# Substitutions in a minibinder against acyl carrier protein

The target was acyl carrier protein from Nakaseomyces.

Target sequence: MFSRLVPRLATRALIPSTVIARPMLVTPMLMRQYSVKSKDEISQKLIEVVKNFVKGESSQNVTADSKFHKDLGLDSLDTVELIVSIEEEFDTEIPDDVADRLTSIRETIDYLASQKN

Starting binder sequence: SNEEEAAAALAELMELYREVTEKIAGIIEAAKGLEPDDRKFVFRVARDLSRKVTKIVRYAMRENSADAFRRAIRAIKRDYREAIKEIRARLQ

Modelled complex:
């Protein structure tokens, strides 16, 4: 029954999850101050969050237009973890159906701006 | 076609299944460095997630339809997100 499609448990070297060590919001006051002008501020903060999440050489490729998979090499579950990190840093909740559609920093900026944060 | 649509959704599901299996193994390995009570908690979350994912995939394979594969993909992502949130909340 091996059948081509059964995944194998990987015994690869441990990749530390950024989830474990990431503390809470660092500047919650700043992120709440502007609804309309804050689109640029949301962009700057989001880029920083994504840079911290991807670490290493991929962090040099992070721009407001970066696509999570194509440009940053994130797989589907990396994106799930990134969204959790974004929720914590922006002190917000992103509904599952929205989170499943977010594929880029630009889309995430637009969503966060629409939420008045 | 429906057959092409189902094949694409199945391929996506199987890739996700591979990915989540690797993530679970990584979580288990990382947890070995935790204090015993925290390690026990994380092991339990990881094992529960593994069991749920395996069940989701098996049910989707039995139904063998694009809709079943898509539902499985969404369910696996949701369960993974919940597991990650549980672990983060515990270890803060």
């Amino acid at each position: 029954m091996f059948s081509r499609l059964v995944p194998r448990l990987a015994t690869r070297a441990l990749i530390p999850s950024t989830v474990i060590a990431r503390p809470m919001l660092v500047t919650p006051m700043l992120m709440r101050q502007y609804s309309v002008k804050s689109k640029d501020e949301i962009s700057q903060k989001l880029i920083e969050v994504v840079k911290n999440f991807v670490k290493g050489e991929s962090s040099q490729n992070v721009t407001a237009d970066s696509k999570f998979h194509k440009d940053l090499g994130l797989d589907s579950l990396d994106t799930v973890e990134l969204i959790v990190s974004i929720e914590e840093e922006f002190d917000t909740e992103i509904p599952d159906d929205v989170a499943d559609r977010l594929t880029s920093i630009r889309e995430t900026i637009d969503y966060l701006a629409s939420q008045k944060n | 076609s429906n057959e092409e649509e189902a094949a694409a959704a199945l391929a996506e599901l199987m890739e996700l299944y591979r990915e989540v299996t690797e993530k679970i193994a990584g979580i288990i390995e990382a947890a070995k460095g935790l204090e015993p009570d925290d390690r026990k908690f994380v092991f339990r979350v990881a094992r529960d997630l593994s069991r749920k994912v395996t069940k989701i995939v098996r049910y989707a394979m039995r139904e063998n339809s694009a809709d079943a594969f898509r539902r499985a993909i969404r369910a696996i992502k949701r369960d993974y997100r919940e597991a990650i949130k549980e672990i983060r909340a515990r270890l803060q």

All structures and changes in binding described here were computed, and none was measured.

## 1. V20Y and E29L

For V20Y with E29L, the prediction was far weaker binding than for the starting design, the first baseline. Binder V20, in helix 1, had rested against target L77, while E29 had no lasting contact. The candidate could not be placed reliably, possibly because tyrosine was too bulky beside L77.

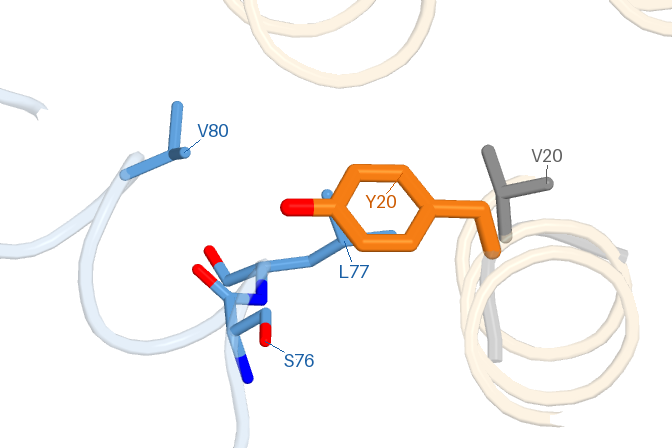
V20Y overlaid on the baseline pose near target S76, L77 and V80, with the old side chain gray, the new one orange and target residues blue. Here and below, any dashes link polar atoms that lie close in one sampled model; only those that persist from model to model count as bonds in the text.

## 2. L10F and T21M

The L10F, T21M variant lost predicted affinity. Neither helix 1 position had made steady contact with the target, and the candidate's placement was uncertain, so contacts did not explain the loss.

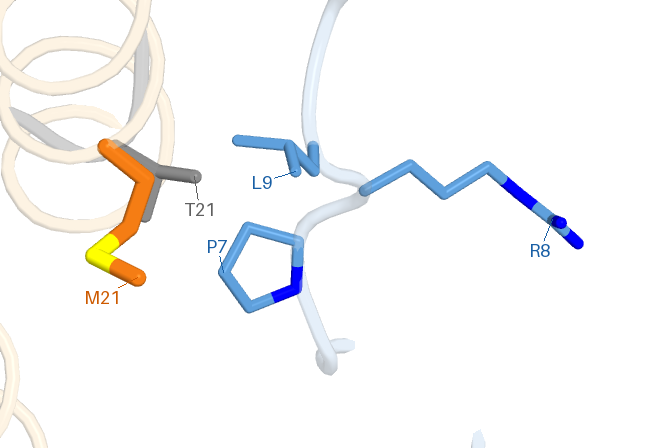
T21M overlaid on the baseline pose, with target P7, R8 and L9.

## 3. E19Q, I27R and R81K

With E19Q, I27R and R81K, the binder was predicted to bind more tightly. Binder E19 had placed a negative charge beside target D75; neutral glutamine kept that contact and also reached L77. Position 27, previously unengaged, formed a salt bridge to target E81. In helix 3, binder K81 preserved arginine's contacts with target V80 and D96 and added V84.

Better charge matching was a plausible cause, although the binder also moved and no substitution was tested alone. All three entered the baseline.

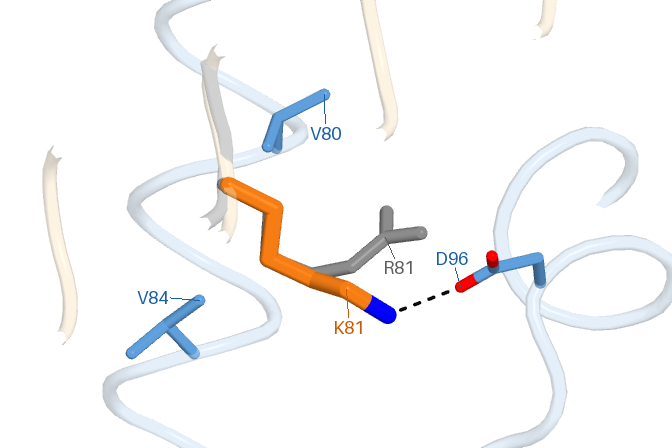
R81K with target V80, V84 and D96, the old binder overlaid on the new pose.

## 4. L16F and Y80F

The computed call for L16F with Y80F was a fall in binding. Binder position 16 still met target L77. Binder F80, in helix 3, kept tyrosine's contacts with target L77 and V80 and also touched E81. The contacts gave no clear cause, though phenylalanine lacks the hydroxyl that can hydrogen-bond to E81, as Y80 had in the starting design.

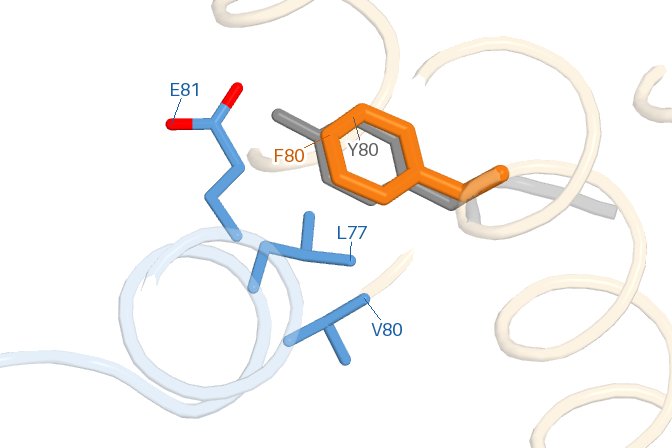
Y80F with target L77, V80 and E81.

## 5. Q19F, K77H and R88H

The variant carrying Q19F, K77H and R88H lost much of its predicted affinity and had no dependable placement. Binder Q19 had touched target D75 and L77. In helix 3, K77 had lain against target V80 and paired with D100, while R88 had touched target V84, hydrogen-bonded to S85 and paired with E88. Histidine, shorter and mostly neutral, probably sustained neither salt bridge.

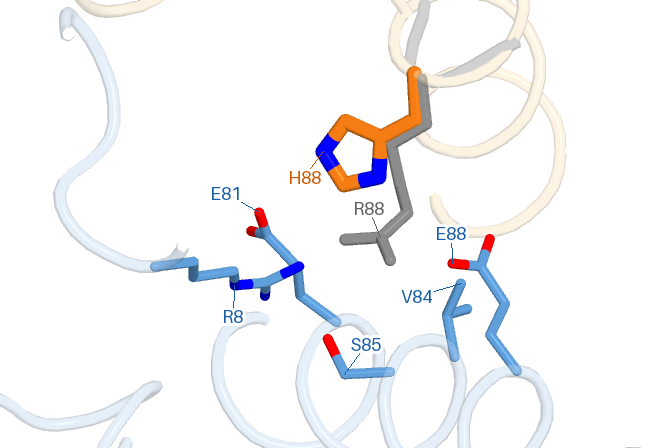
R88H overlaid on the baseline pose, with target R8, E81, V84, S85 and E88.

## 6. K81Y and K85N

Given K81Y and K85N, the binder was expected to bind far more loosely. Both lysines had lain against target V84, and K81 had also met V80 and paired with D96. No convincing complex emerged. Lysine offers a hydrocarbon stem for valines and a charged tip for carboxylates, a combination neither replacement could supply.

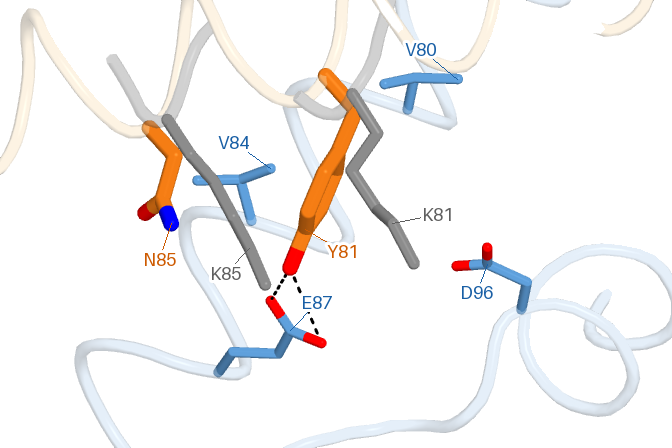
K81Y and K85N with target V80, V84, E87 and D96.

## 7. I28L, K40R and T54G

For I28L, K40R and T54G, predicted binding was essentially flat. Position 28 in helix 1 and positions 40 and 54 in helix 2 stayed out of steady contact with the target. A hydrogen bond from binder Y80 to target E81 reappeared without evident benefit, and the baseline was retained.

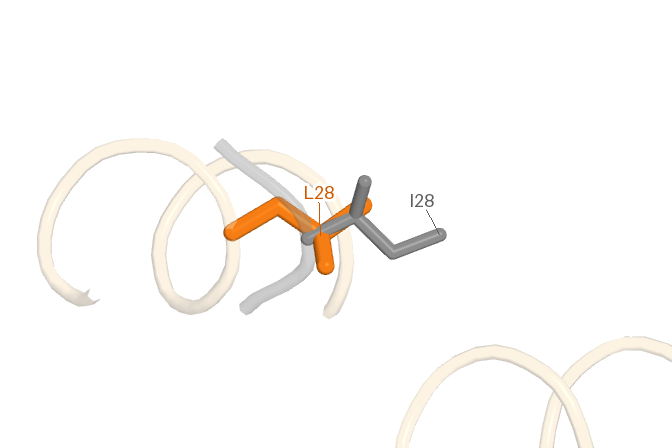
I28L, with no target residue near enough to be drawn.

## 8. Q19Y, Y80L and R88Y

The Q19Y, Y80L, R88Y variant suffered a large loss of predicted affinity. Its position on the target was unresolved. Three contact sites had changed together: binder Q19 beside target D75 and L77, Y80 over L77 and V80, and R88 at V84, S85 and E88. Losing the ring at 80 and the charge at 88 could both have mattered.

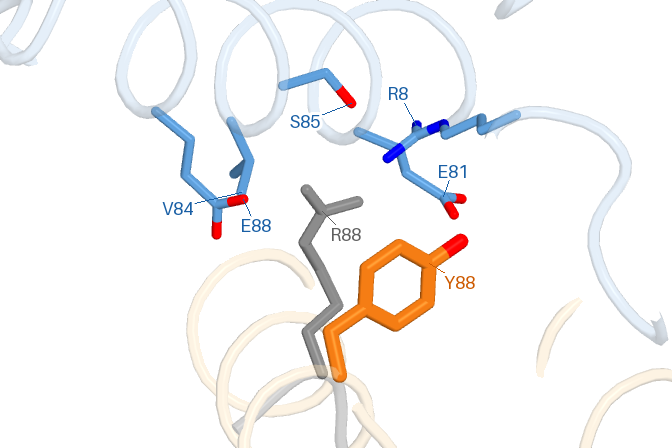
R88Y overlaid on the baseline pose, with target R8, E81, V84, S85 and E88.

## 9. Q19D, R74Y and Y80S

With Q19D, R74Y and Y80S, modelled binding was much looser, and the binder could not be positioned with confidence. Aspartate returned a negative charge to the position beside target D75, and serine was presumably too small to cover target L77 and V80. Binder R74, in helix 3, had only grazed target D100.

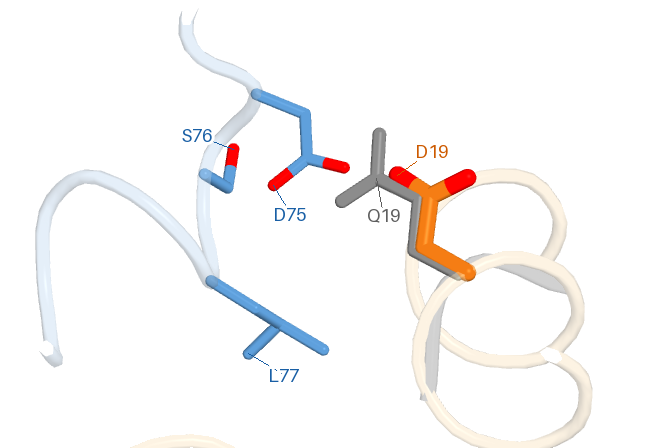
Q19D overlaid on the baseline pose, with target D75, S76 and L77.

## 10. L16D and R88Q

The prediction for L16D with R88Q was a steep drop in binding, with no reliable arrangement of the two proteins. Aspartate put a charge where binder L16 had made a hydrophobic contact with target L77, and glutamine removed the charge that had paired with target E88. Either could have been costly.

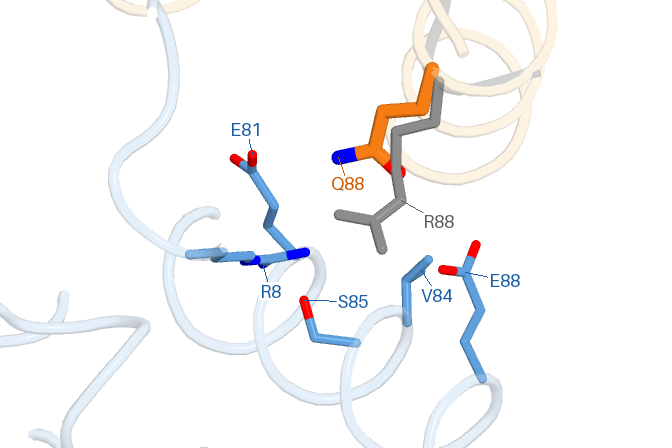
R88Q overlaid on the baseline pose, with target R8, E81, V84, S85 and E88.

## 11. R74K and Y80N

The R74K, Y80N variant had far lower predicted affinity and an uncertain placement. R74K conserved the charge at a marginal contact with target D100. The likelier cause was therefore Y80N, which replaced the aromatic ring covering target L77 and V80 with a small polar amide.

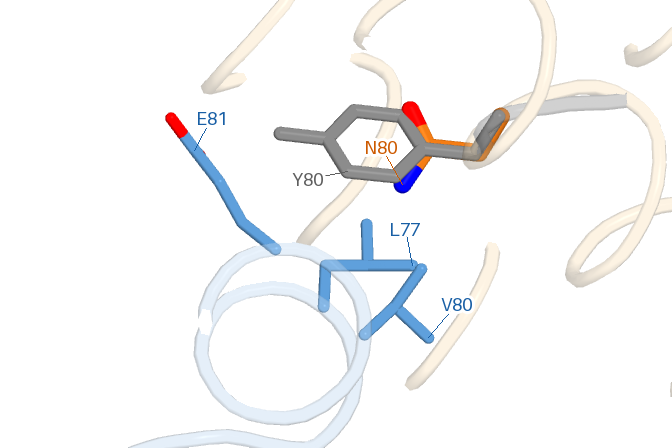
Y80N overlaid on the baseline pose, with target L77, V80 and E81.

## 12. L10R and V20A

Carrying L10R and V20A, the binder was predicted to hold the target more tightly. Position 10 remained unengaged. Alanine at 20 only brushed target L77, which valine had pressed against, and binder Q19 gained a hydrogen bond to the backbone of target S76. A smaller side chain may have let helix 1 settle better, consistent with the loss in the V20Y candidate, though L10R could have contributed. Both were carried forward.

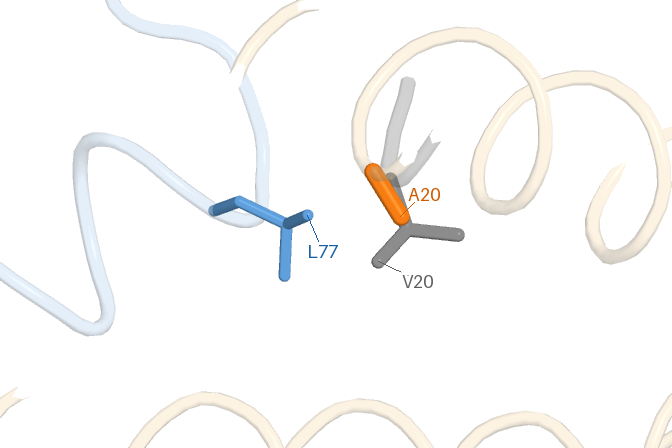
V20A with target L77.

## 13. I28R, F43L and Y59D

For I28R, F43L and Y59D, the computed call was stronger binding. Neither position 28 nor the helix 2 positions 43 and 59 held a steady target contact before or after. Binder Q19 nevertheless gained a second backbone hydrogen bond, to target L77. Any effect was presumably indirect, and the three joined the baseline together.

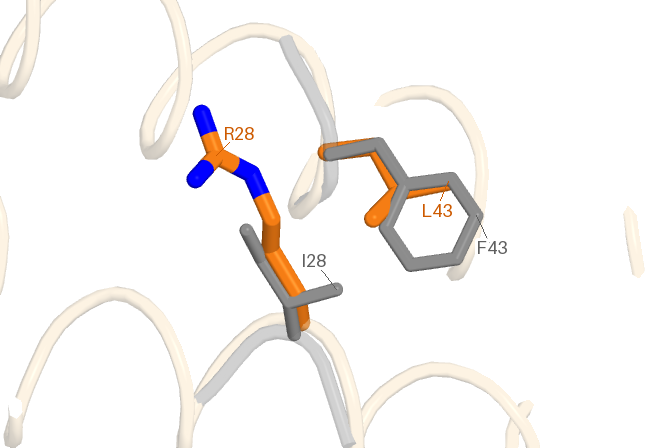
I28R and F43L, with no target residue near enough to be drawn.

## 14. K23V, I84L and R88T

The K23V, I84L, R88T variant lost predicted affinity heavily. In helix 1, valine at 23 still touched target L77 but gave up lysine's salt bridges to D75 and D78. In helix 3, L84 kept isoleucine's contact with target E81 and added V84, whereas T88 scarcely reached target E88 and lost V84 and S85. Binder Q19 also let go of target L77. The missing salt bridges probably outweighed the added hydrophobic contact.

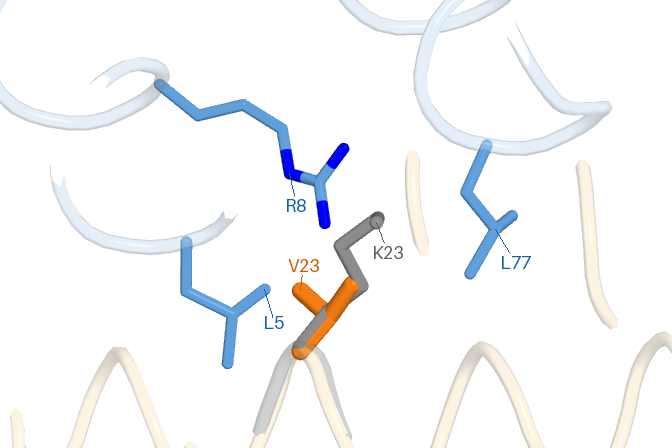
K23V with target L5, R8 and L77, the old binder overlaid on the new pose.

## 15. R27S, K77Q and R88L

With R27S, K77Q and R88L, the binder was expected to hold far more weakly. Binder S27 lost the salt bridge to target E81, Q77 exchanged contact with target V80 for a hydrogen bond to S76, and L88 only skimmed target V84 and E88. The binder moved, and its Q19 lost both backbone hydrogen bonds. Removing three positive charges likely suited this acidic surface poorly.

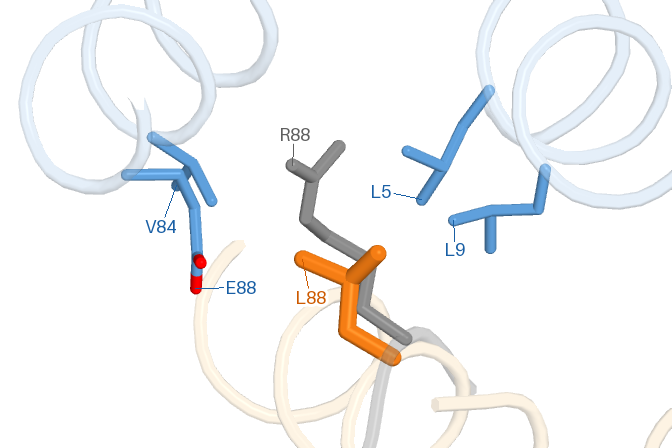
R88L with target L5, L9, V84 and E88, the old binder overlaid on the new pose.

## 16. R27E and Y80F

The prediction for R27E with Y80F was weaker binding. Charge reversal at 27 broke the salt bridge to target E81, leaving a faint contact with target P7. Binder F80 kept target L77 but lost V80 and the hydrogen bond to E81. The binder settled differently, and its Q19 released target L77. Binder R88 picked up a salt bridge to target E81, apparently too little to compensate.

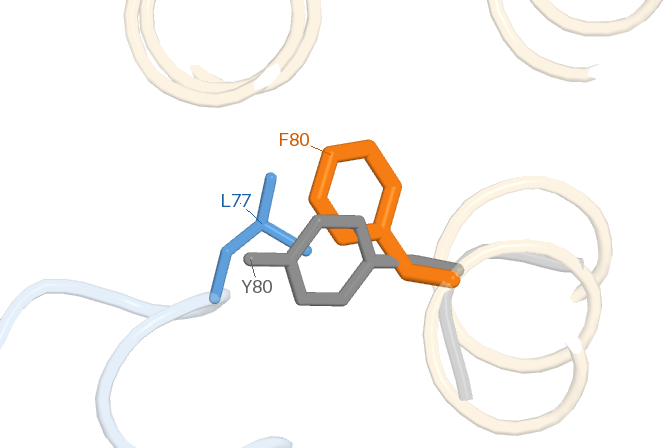
Y80F with target L77, the old binder overlaid on the new pose.

## 17. R27E, Y80L and I84A

The R27E, Y80L, I84A variant showed a large fall in predicted affinity, and no trustworthy complex was obtained. All three original side chains had met target E81, through a salt bridge, a hydrogen bond and close packing respectively. The larger loss than in candidate 16 suggested that the ring at 80, the bulk at 84, or both had been useful.

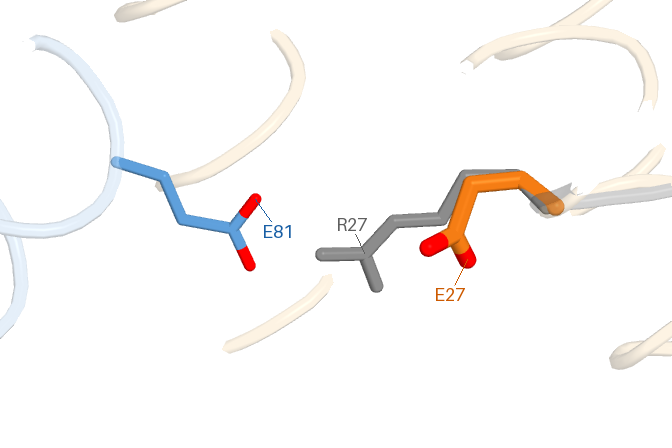
R27E overlaid on the baseline pose, with target E81.

## 18. K85I and R88Q

Given K85I and R88Q, the binder was modelled as binding more loosely. Isoleucine preserved lysine's contact with target V84. Glutamine lay at the fringe of target V84 and E88, without arginine's salt bridge or its hydrogen bond to S85. This pointed to position 88 as the likelier cause, in keeping with every other replacement there.

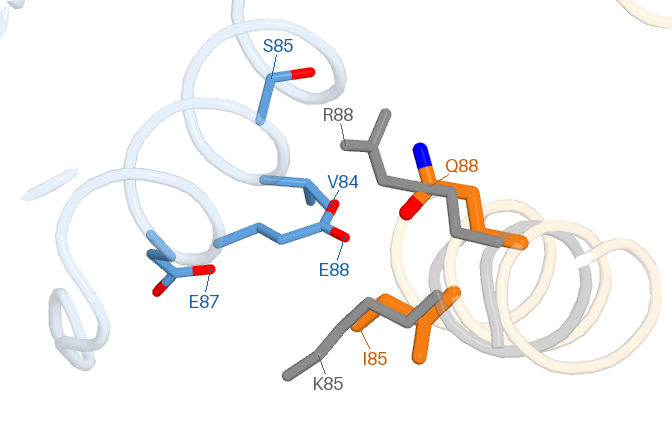
R88Q and K85I with target V84, S85, E87 and E88.

## 19. T54D and A72G

For T54D with A72G, predicted binding went up. Position 54 in helix 2 and position 72 in helix 3 had no persistent target contact in either form, so the interface offered no explanation. Both substitutions were kept.

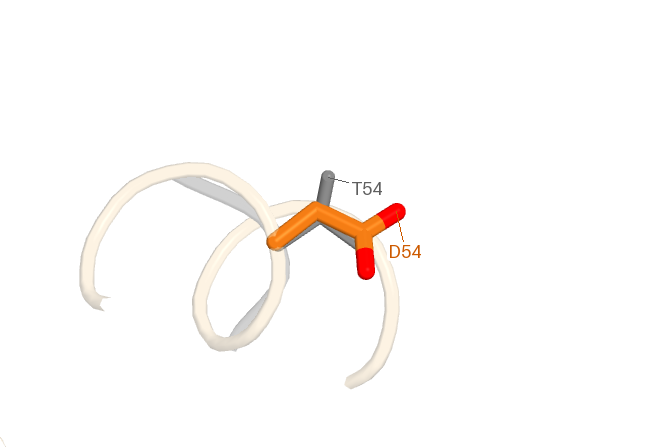
T54D, with no target residue near enough to be drawn.

## The resulting design and the target's preferences

Candidate 19 was the best overall, with a confidently modelled interface and far stronger predicted binding than the starting design. It carried L10R, E19Q, V20A, I27R, I28R, F43L, T54D, Y59D, A72G and R81K.

Final binder sequence: SNEEEAAAARAELMELYRQATEKIAGRREAAKGLEPDDRKFVLRVARDLSRKVDKIVRDAMRENSADAFRRGIRAIKRDYKEAIKEIRARLQ

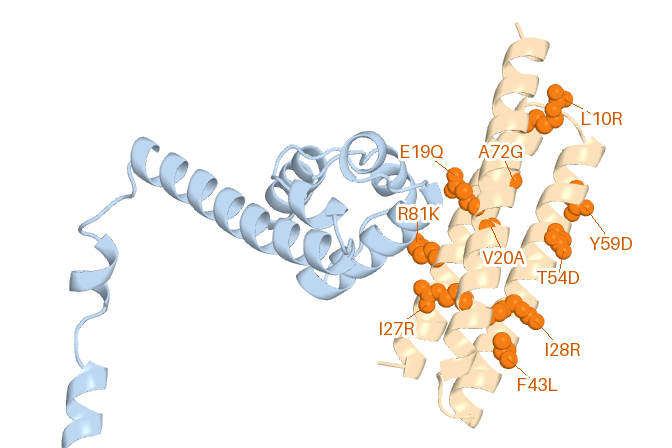
The whole final complex, with the target pale blue, the binder pale orange and side chains that differ from the start shown as orange spheres.

Because substitutions always came in groups, the preferences at individual positions were inferences. The predictions favored a binder whose helices 1 and 3 covered the target's hydrophobic L77, V80 and V84 while pairing with the surrounding acidic residues.

In helix 1, they favored leucine at 16 and a small residue at 20, both beside target L77. Neutral glutamine suited position 19, where it lay next to target D75 and hydrogen-bonded to the backbone of S76 and L77. Long, positive side chains suited the neighboring positions, with binder K23 reaching target D75 and D78, and binder R27 reaching target E81.

In helix 3, they favored tyrosine at 80, with its ring over target L77 and V80 and its hydroxyl available to E81, and isoleucine at 84 against target E81. Binder K77 and K81 laid their stems on target V80 and paired with D100 and D96 respectively, while binder K81 and K85 covered target V84. Arginine was preferred at 88, where it engaged target V84, S85 and E88 at once.

The predictions disfavored candidates with an aromatic or acidic residue at binder position 16 or 19, a bulky ring at 20, any tested replacement of Y80, or a lost positive charge at 23, 27, 77, 81 or 88.